# Side-chain substitutions in a nanobody against PqqD

The target is coenzyme PQQ synthesis protein D (PqqD) from Pseudonocardiaceae.

Target sequence: MRVRDDMSAVHTEYGVVLLDETRGRYWKLSATAGIVLDALRDGGTEADAVAELTNRFAVDEQRAHRDVRALVTRFGELGVVQA

Starting nanobody binder, numbered sequentially along the chain: QVQLVESGGGLVQAGGSLRLSCAASGRTFGVVMIGWFRQAPGKEREIVGAIFRVGDSTYYADSVRGRVTISRDYAQNTVYLQMNSLKPEDTAVYYCAAVEFSPGPIEDIIEGADYWGQGTQVTVSS

Predicted complex (target, then binder):
Amino acid sequence: MRVRDDMSAVHTEYGVVLLDETRGRYWKLSATAGIVLDALRDGGTEADAVAELTNRFAVDEQRAHRDVRALVTRFGELGVVQA
Amino acid sequence: QVQLVESGGGLVQAGGSLRLSCAASGRTFGVVMIGWFRQAPGKEREIVGAIFRVGDSTYYADSVRGRVTISRDYAQNTVYLQMNSLKPEDTAVYYCAAVEFSPGPIEDIIEGADYWGQGTQVTVSS
Repeated sequence: MRVRDDMSAVHTEYGVVLLDETRGRYWKLSATAGIVLDALRDGGTEADAVAELTNRFAVDEQRAHRDVRALVTRFGELGVVQA
Repeated sequence: QVQLVESGGGLVQAGGSLRLSCAASGRTFGVVMIGWFRQAPGKEREIVGAIFRVGDSTYYADSVRGRVTISRDYAQNTVYLQMNSLKPEDTAVYYCAAVEFSPGPIEDIIEGADYWGQGTQVTVSS
């Protein structure tokens, strides 16, 4: 699963603004959601995203796995990612 | 709270140019993006372009590629949309909108803008 090529991410000091260049839709992403997005954009796996979350935040691996799965599911529902 | 006021709309001939203004006021320190949107009769609202606080980077929709420029005047807290080579298809109500981040927890993913202007009509005659 990977982020669609027509997605642009603009990082801000509080989070990420994600823009769907084809459909003209846009979202605010929390810092956490932005980290997961970036990991998937760079060809990474869900495990890579979990590692980034546990390195950046005081969150255990089990919690990070749940959060990553929820975010990936949400990105799929929004059409941000493709198989 | 942020208030946005558009101005500069009007009637223009095809091939002409027009500059719209989006004046922002209020507590604007959390605003990270100002976007321009438009809605033509019978159509859904669509993005025209946006300008971001970080580096004043810009985005433009394919439908207006090469014909629009977004710029910012920090002293007047105003964002401009310069439109050139206007076509009848550009006829719409044009809105500016702001995306705000603030310190603290937010939902992981939120679609859309936090504040909207009332809109300004642009009509391009053939």

All structures and outcomes here come from computation, not measurement.

## Step 1: F52D

The binder's Phe52, in CDR2, rests against the target's Val10 and Val17. Versus the starting design, the F52D variant is predicted to be a far weaker binder. No reliable pose emerges, but burying a carboxylate against two valines is probably costly. The starting design remains the running best, which changes only when a substitution is explicitly kept.

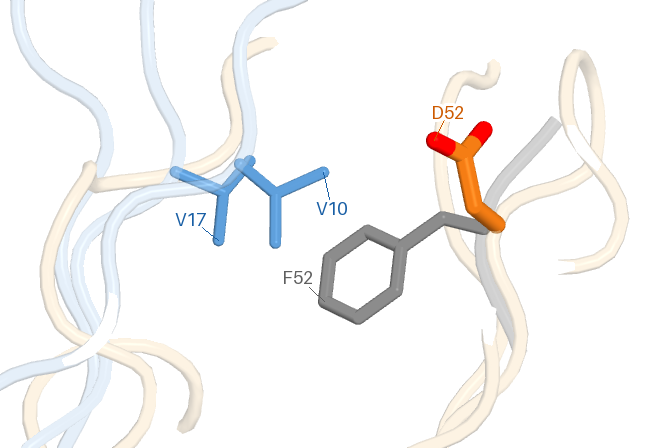
F52D laid onto the earlier design's pose near target Val10 and Val17, with the old side chain gray, the new one orange and target residues blue. The close-ups each come from a single predicted structure, whose polar contacts are dashed; the text goes by what most predictions agree on, which may be fewer bonds.

## Step 2: V32P

In CDR1, Val32 contacts the target's Thr12. Predicted affinity for the V32P variant falls sharply. Its pose is uncertain, though proline, with a constrained backbone and no amide hydrogen, may distort the loop.

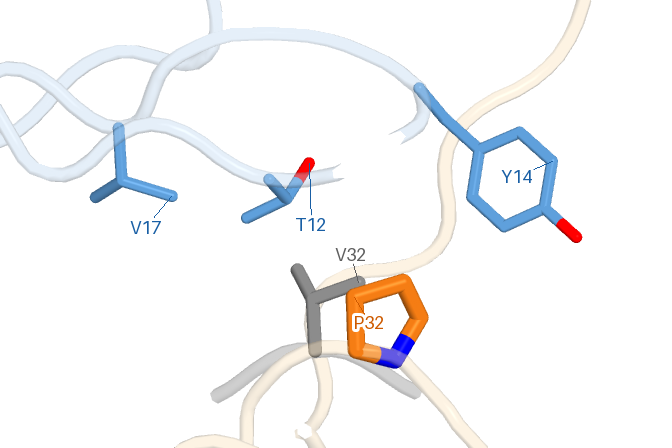
V32P with target Thr12, Tyr14 and Val17.

## Step 3: F101M/E111V

Both positions lie in CDR3. Phe101 lies against target Tyr14, Gly15, Val16 and Lys28, while Glu111 forms a salt bridge with target Arg25 and touches Trp27. The binder with F101M/E111V is expected to underperform the running best. No dependable pose is available, and losing either the ring or the charge could be responsible.

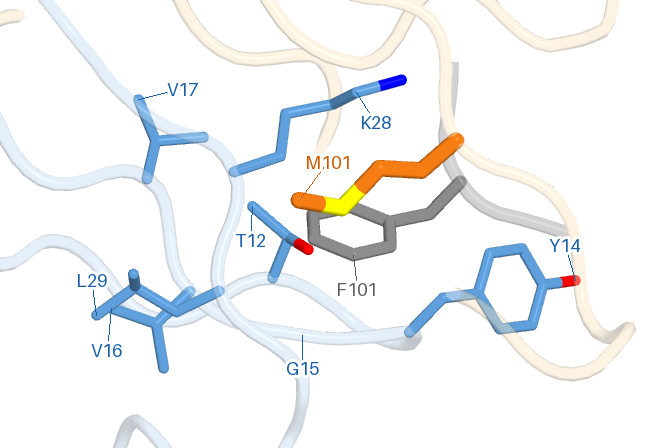
F101M with target Tyr14, Gly15, Val16 and Lys28.

## Step 4: G112D

Gly112 in CDR3 makes a main-chain hydrogen bond with the backbone of target Tyr26. In the model, G112D appears to compromise binding. The complex cannot be placed with confidence, but such close backbone pairing may leave little room for a side chain.

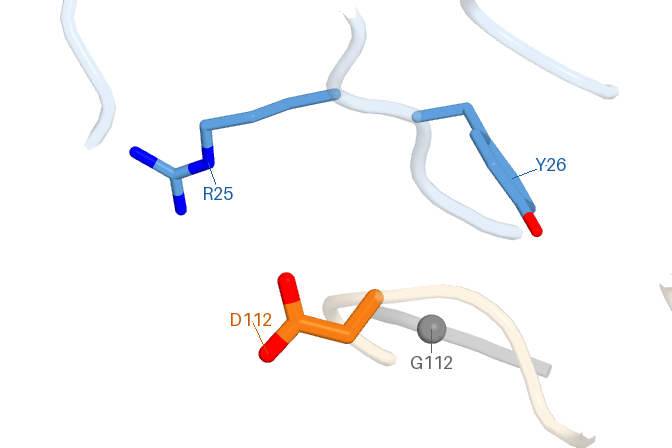
G112D with target Arg25 and Tyr26.

## Step 5: S57R

Ser57 in CDR2 only grazes the target's Val10. With S57R in place, the binder is predicted to outbind the running best. Arg57 lies against Val10 and hydrogen-bonds to target Ser8, suggesting that its long stem and polar tip reach surface that serine cannot. S57R is kept.

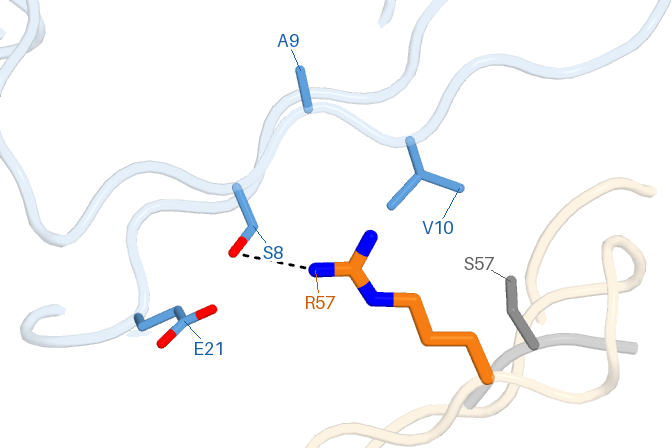
S57R with target Ser8, Val10 and Glu21.

## Step 6: Y59D

Tyr59 in CDR2 contacts target Leu19 and Glu21 and hydrogen-bonds to the Glu21 backbone. Versus the running best, the Y59D variant is predicted to be a much weaker binder. Asp59 still touches Leu19 and bonds to target Ser8, but it loses the backbone bond and probably repels the nearby Glu21. The binder's Val54, Phe101 and Gly112 also lose contacts.

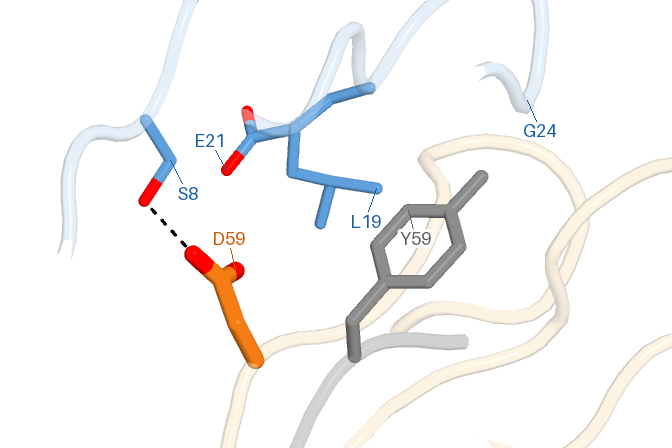
Y59D with target Ser8, Leu19 and Glu21.

## Step 7: Y59K

Here lysine replaces the same Tyr59, beside target Leu19 and Glu21. Predicted affinity for the Y59K variant goes down. Lys59 touches target Ser8, Val10 and Leu19 but forms no salt bridge with Glu21, and contacts shift elsewhere. Since both charges fare worse, tyrosine's shape and hydrogen bond seem to be what suits this site.

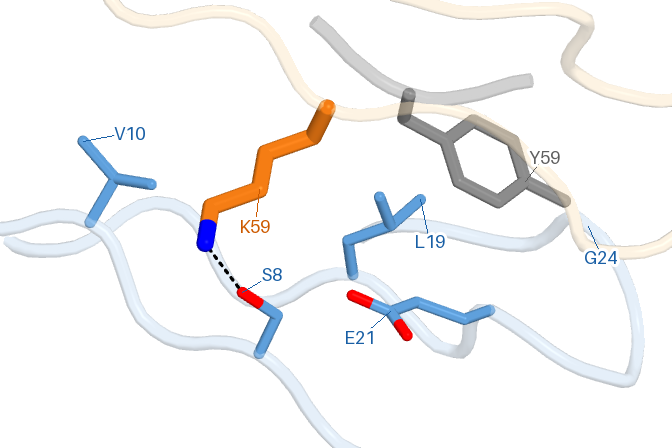
Y59K with target Ser8, Val10, Leu19 and Glu21.

## Step 8: D108S

Asp108 in CDR3 hydrogen-bonds to target Ser30, both backbone to backbone and through a further bond, and touches target Leu71. The binder with D108S is expected to underperform the running best. Ser108 retains only the main-chain bond, and the binder's Ile106 loses contact with Ser30. Aspartate probably helps secure this stretch of loop.

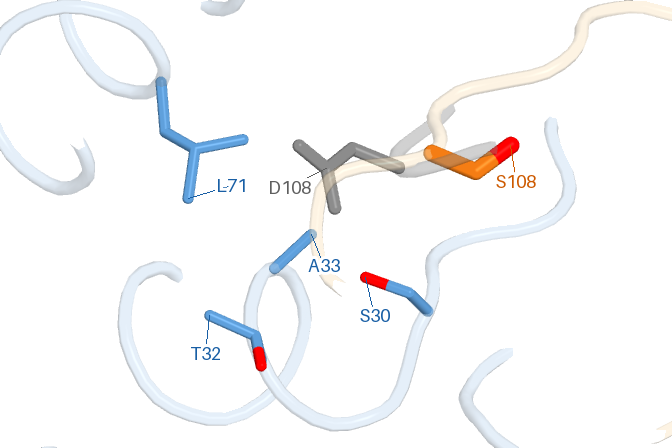
D108S with target Ser30 and Leu71.

## Step 9: E100Q/I110D

Both CDR3 residues engage target Lys28: Glu100 through a backbone hydrogen bond, Ile110 through backbone pairing and packing. In the model, E100Q/I110D appears to compromise binding severely. Gln100 and Asp110 preserve these interactions, so the contacts do not explain the drop. Asp110 gains no salt bridge and may pay a desolvation cost, but neither substitution is isolated.

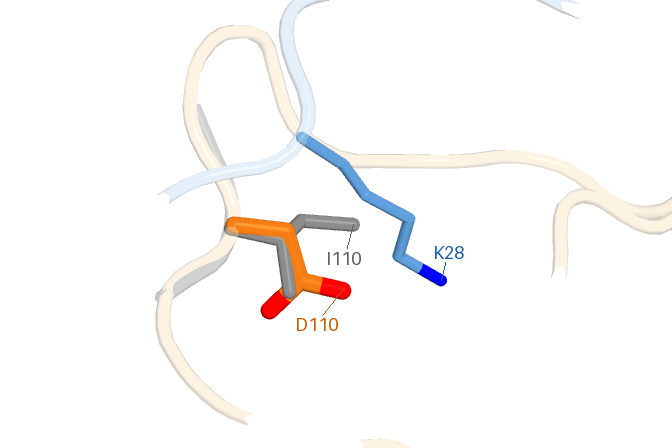
I110D with target Lys28.

## Step 10: V99I/I109L

In CDR3, Val99 touches target Tyr26 and Lys28, while Ile109 fills a pocket formed by target Trp27, Leu29, Leu71, Arg74, Phe75 and Leu78. With V99I/I109L in place, the binder is predicted to fall far short of the running best. Ile99 adds contact with target Val17, but Leu109 loses Leu71 and Arg74, and the binder's Ala113 loses its bond to Tyr26. Either crowding at 99 or altered branching at 109 could be the cause.

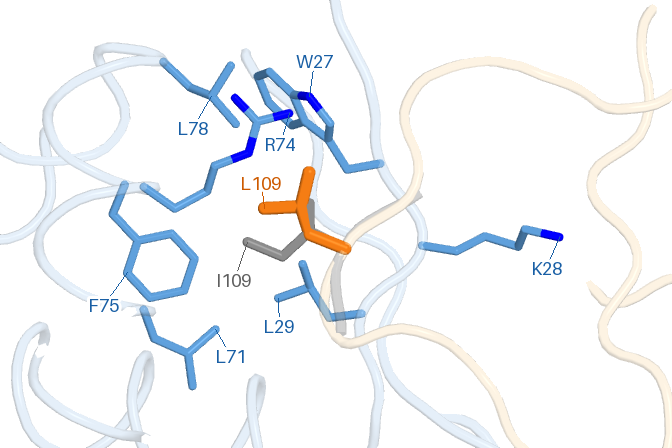
I109L with target Trp27, Leu29, Leu71, Arg74, Phe75 and Leu78.

## Step 11: F29M/A113S

Phe29 in CDR1 brushes target Tyr14. Ala113 in CDR3 touches target Tyr26 and bonds to it through the backbone. Versus the running best, the F29M/A113S variant is predicted to be the stronger binder. Met29 makes no consistent target contact, whereas Ser113 both touches and hydrogen-bonds to Tyr26. A small polar side chain plausibly suits that spot, although the credit cannot be divided. Both substitutions are kept.

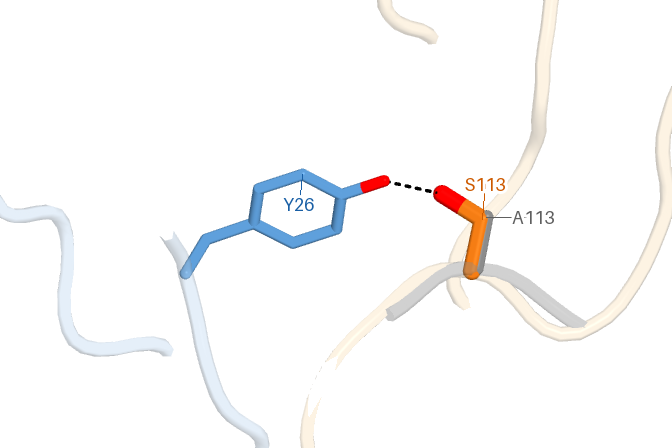
A113S with target Tyr26.

## Step 12: I110T

Ile110 in CDR3 pairs with the backbone of target Lys28 and rests against that residue. Predicted affinity for the I110T variant goes up. Thr110 makes the same contacts, which leaves the gain unexplained. Threonine may preserve the strand-favoring β-branch while placing less hydrophobic surface beside a charged residue. I110T is kept.

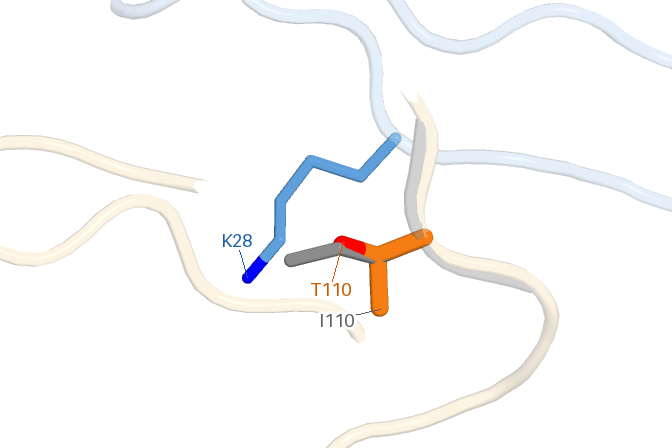
I110T with target Lys28.

## Step 13: M29S/F101M

The binder's Met29 at most skims target Tyr14, while its Phe101 covers target Tyr14, Gly15, Val16 and Lys28. The binder with M29S/F101M is expected to underperform the running best. Ser29 makes no lasting contact, and Met101 trades Tyr14 for target Thr12. The binder's Arg57 also loses a salt bridge to target Glu21 present in the running best. Together with step 3, this suggests a preference for the ring, though F101M is never tested alone.

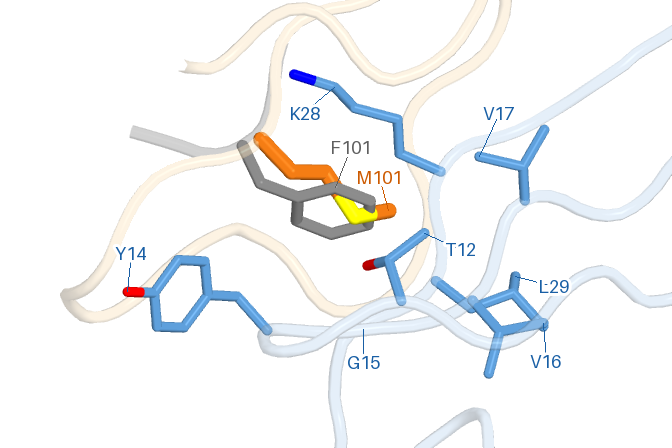
F101M with target Thr12, Tyr14, Gly15, Val16 and Lys28.

## Step 14: V54T/E107H

Val54 in CDR2 sits against target Thr12, and Glu107 in CDR3 lightly touches target Ser30. In the model, V54T/E107H appears to compromise binding. Thr54 only grazes target His11 and Thr12, and His107 remains peripheral. Looser packing at 54 is a plausible cause, but the lost charge at 107 may also matter.

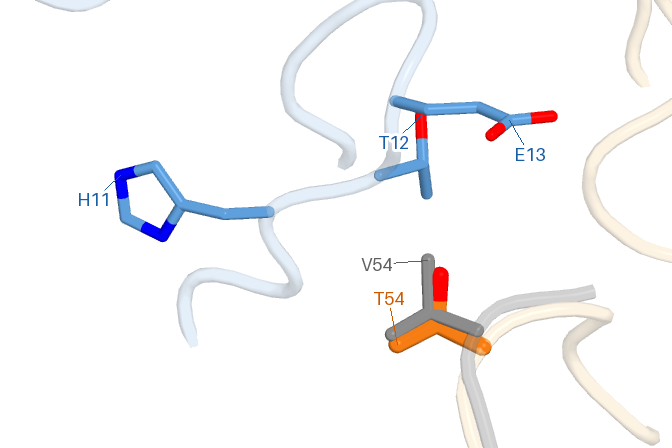
V54T with target His11 and Thr12.

## Step 15: I109V

The binder's Ile109 spans the target pocket between Trp27 and Leu29 on a strand and the helical residues Leu71, Arg74, Phe75 and Leu78. With I109V in place, the binder is predicted to underperform the running best. Val109 reaches only Trp27 and Leu29. Being one carbon shorter, it probably leaves the helical side unfilled.

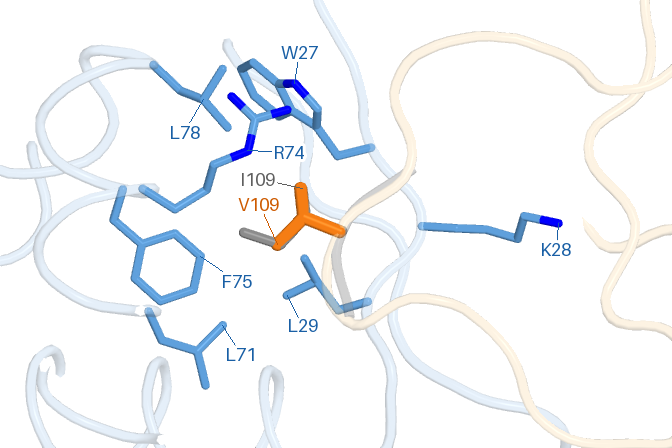
I109V with target Trp27, Leu29, Leu71, Arg74, Phe75 and Leu78.

## Step 16: E111N

Glu111 in CDR3 forms a salt bridge with target Arg25 and both touches and hydrogen-bonds to target Trp27. Versus the running best, the E111N variant is predicted to be a far weaker binder. Asn111 retains only the packing with Trp27, and the binder's Val32 and Arg57 lose contacts too. As with valine in step 3, a shorter, neutral side chain seems unable to replace glutamate.

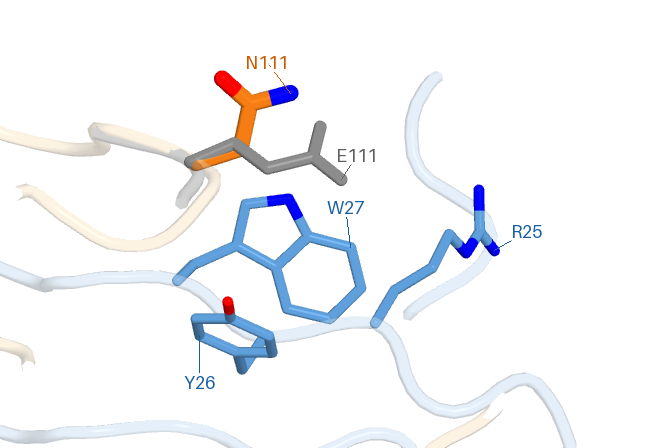
E111N with target Arg25 and Trp27.

## Step 17: G112D

This substitution returns on the current running best, where Gly112 still pairs with the backbone of target Tyr26. Predicted affinity for the G112D variant drops steeply. Asp112 loses that bond and only brushes target Arg25 and Tyr26, while the binder's Arg57 loses its polar contacts. The added side chain probably forces the backbones apart, consistent with step 4.

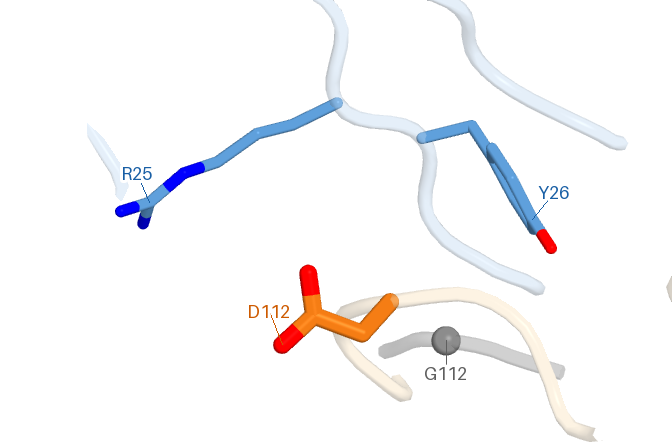
G112D with target Arg25 and Tyr26.

## Step 18: M33S

Met33 in CDR1 lies against target Tyr26. The binder with M33S is expected to underperform the running best by a wide margin. Ser33 scarcely reaches Tyr26, and the binder's Val32 and Arg57 lose contacts. Removing methionine's long nonpolar chain likely leaves a gap beside the ring.

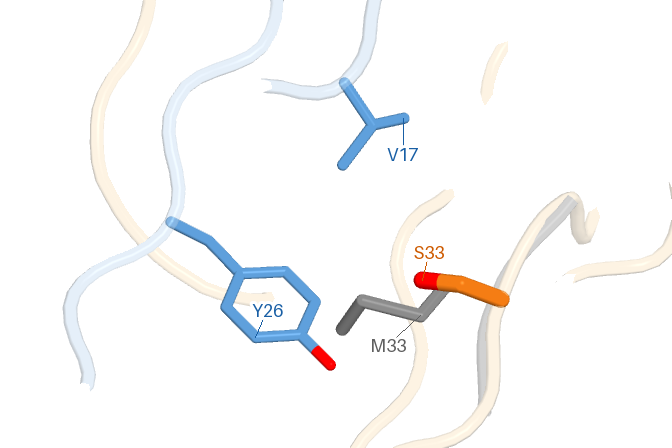
M33S with target Val17 and Tyr26.

## Step 19: S113N

Ser113 in CDR3 touches and hydrogen-bonds to target Tyr26. In the model, S113N appears to compromise binding heavily. Asn113 loses the bond and most of the packing, and the binder's Arg57 and Thr110 also lose contacts. Alanine and serine both fit here, so asparagine is probably too large.

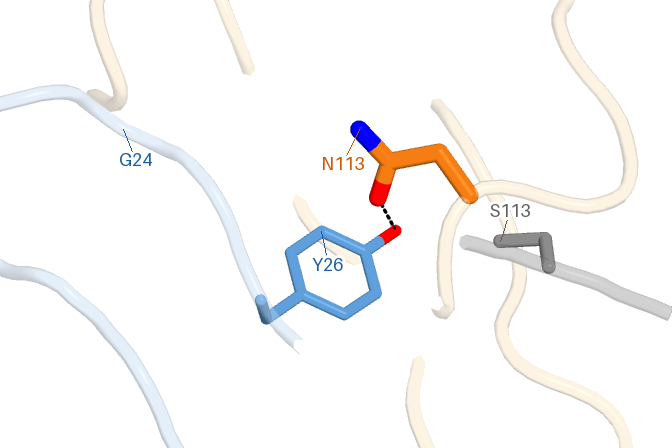
S113N with target Gly24 and Tyr26.

## What PqqD wants from a binder

The best design overall carries F29M/S57R/I110T/A113S. It is predicted to bind far better than the starting nanobody, and its interface is modelled with confidence.

Final sequence: QVQLVESGGGLVQAGGSLRLSCAASGRTMGVVMIGWFRQAPGKEREIVGAIFRVGDRTYYADSVRGRVTISRDYAQNTVYLQMNSLKPEDTAVYYCAAVEFSPGPIEDITEGSDYWGQGTQVTVSS

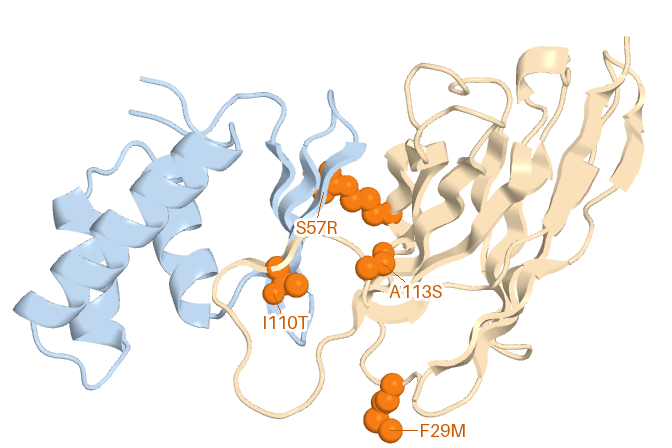
The final complex, with the target pale blue, the binder pale orange and side chains that differ from the start as orange spheres.

The predictions favor a CDR3 whose backbone pairs with target Tyr26, Lys28 and Ser30 through binder positions 112, 110 and 108. Along this stretch they favor aspartate at 108, isoleucine at 109 to fill the pocket, threonine at 110, glutamate at 111 opposite target Arg25, glycine at 112 and a small residue such as serine at 113.

Elsewhere they favor nonpolar cover from the binder's Met33 on target Tyr26, Phe52 on Val10 and Val17, and, less certainly, Phe101 near Tyr14. The binder's Tyr59 suits target Leu19 and Glu21, and its Arg57 reaches Ser8, Val10 and Glu21.

They disfavor aspartate at binder position 52, either charge at 59, proline at 32, shorter side chains at 33, 108, 109 and 111, and added bulk at 112 or 113.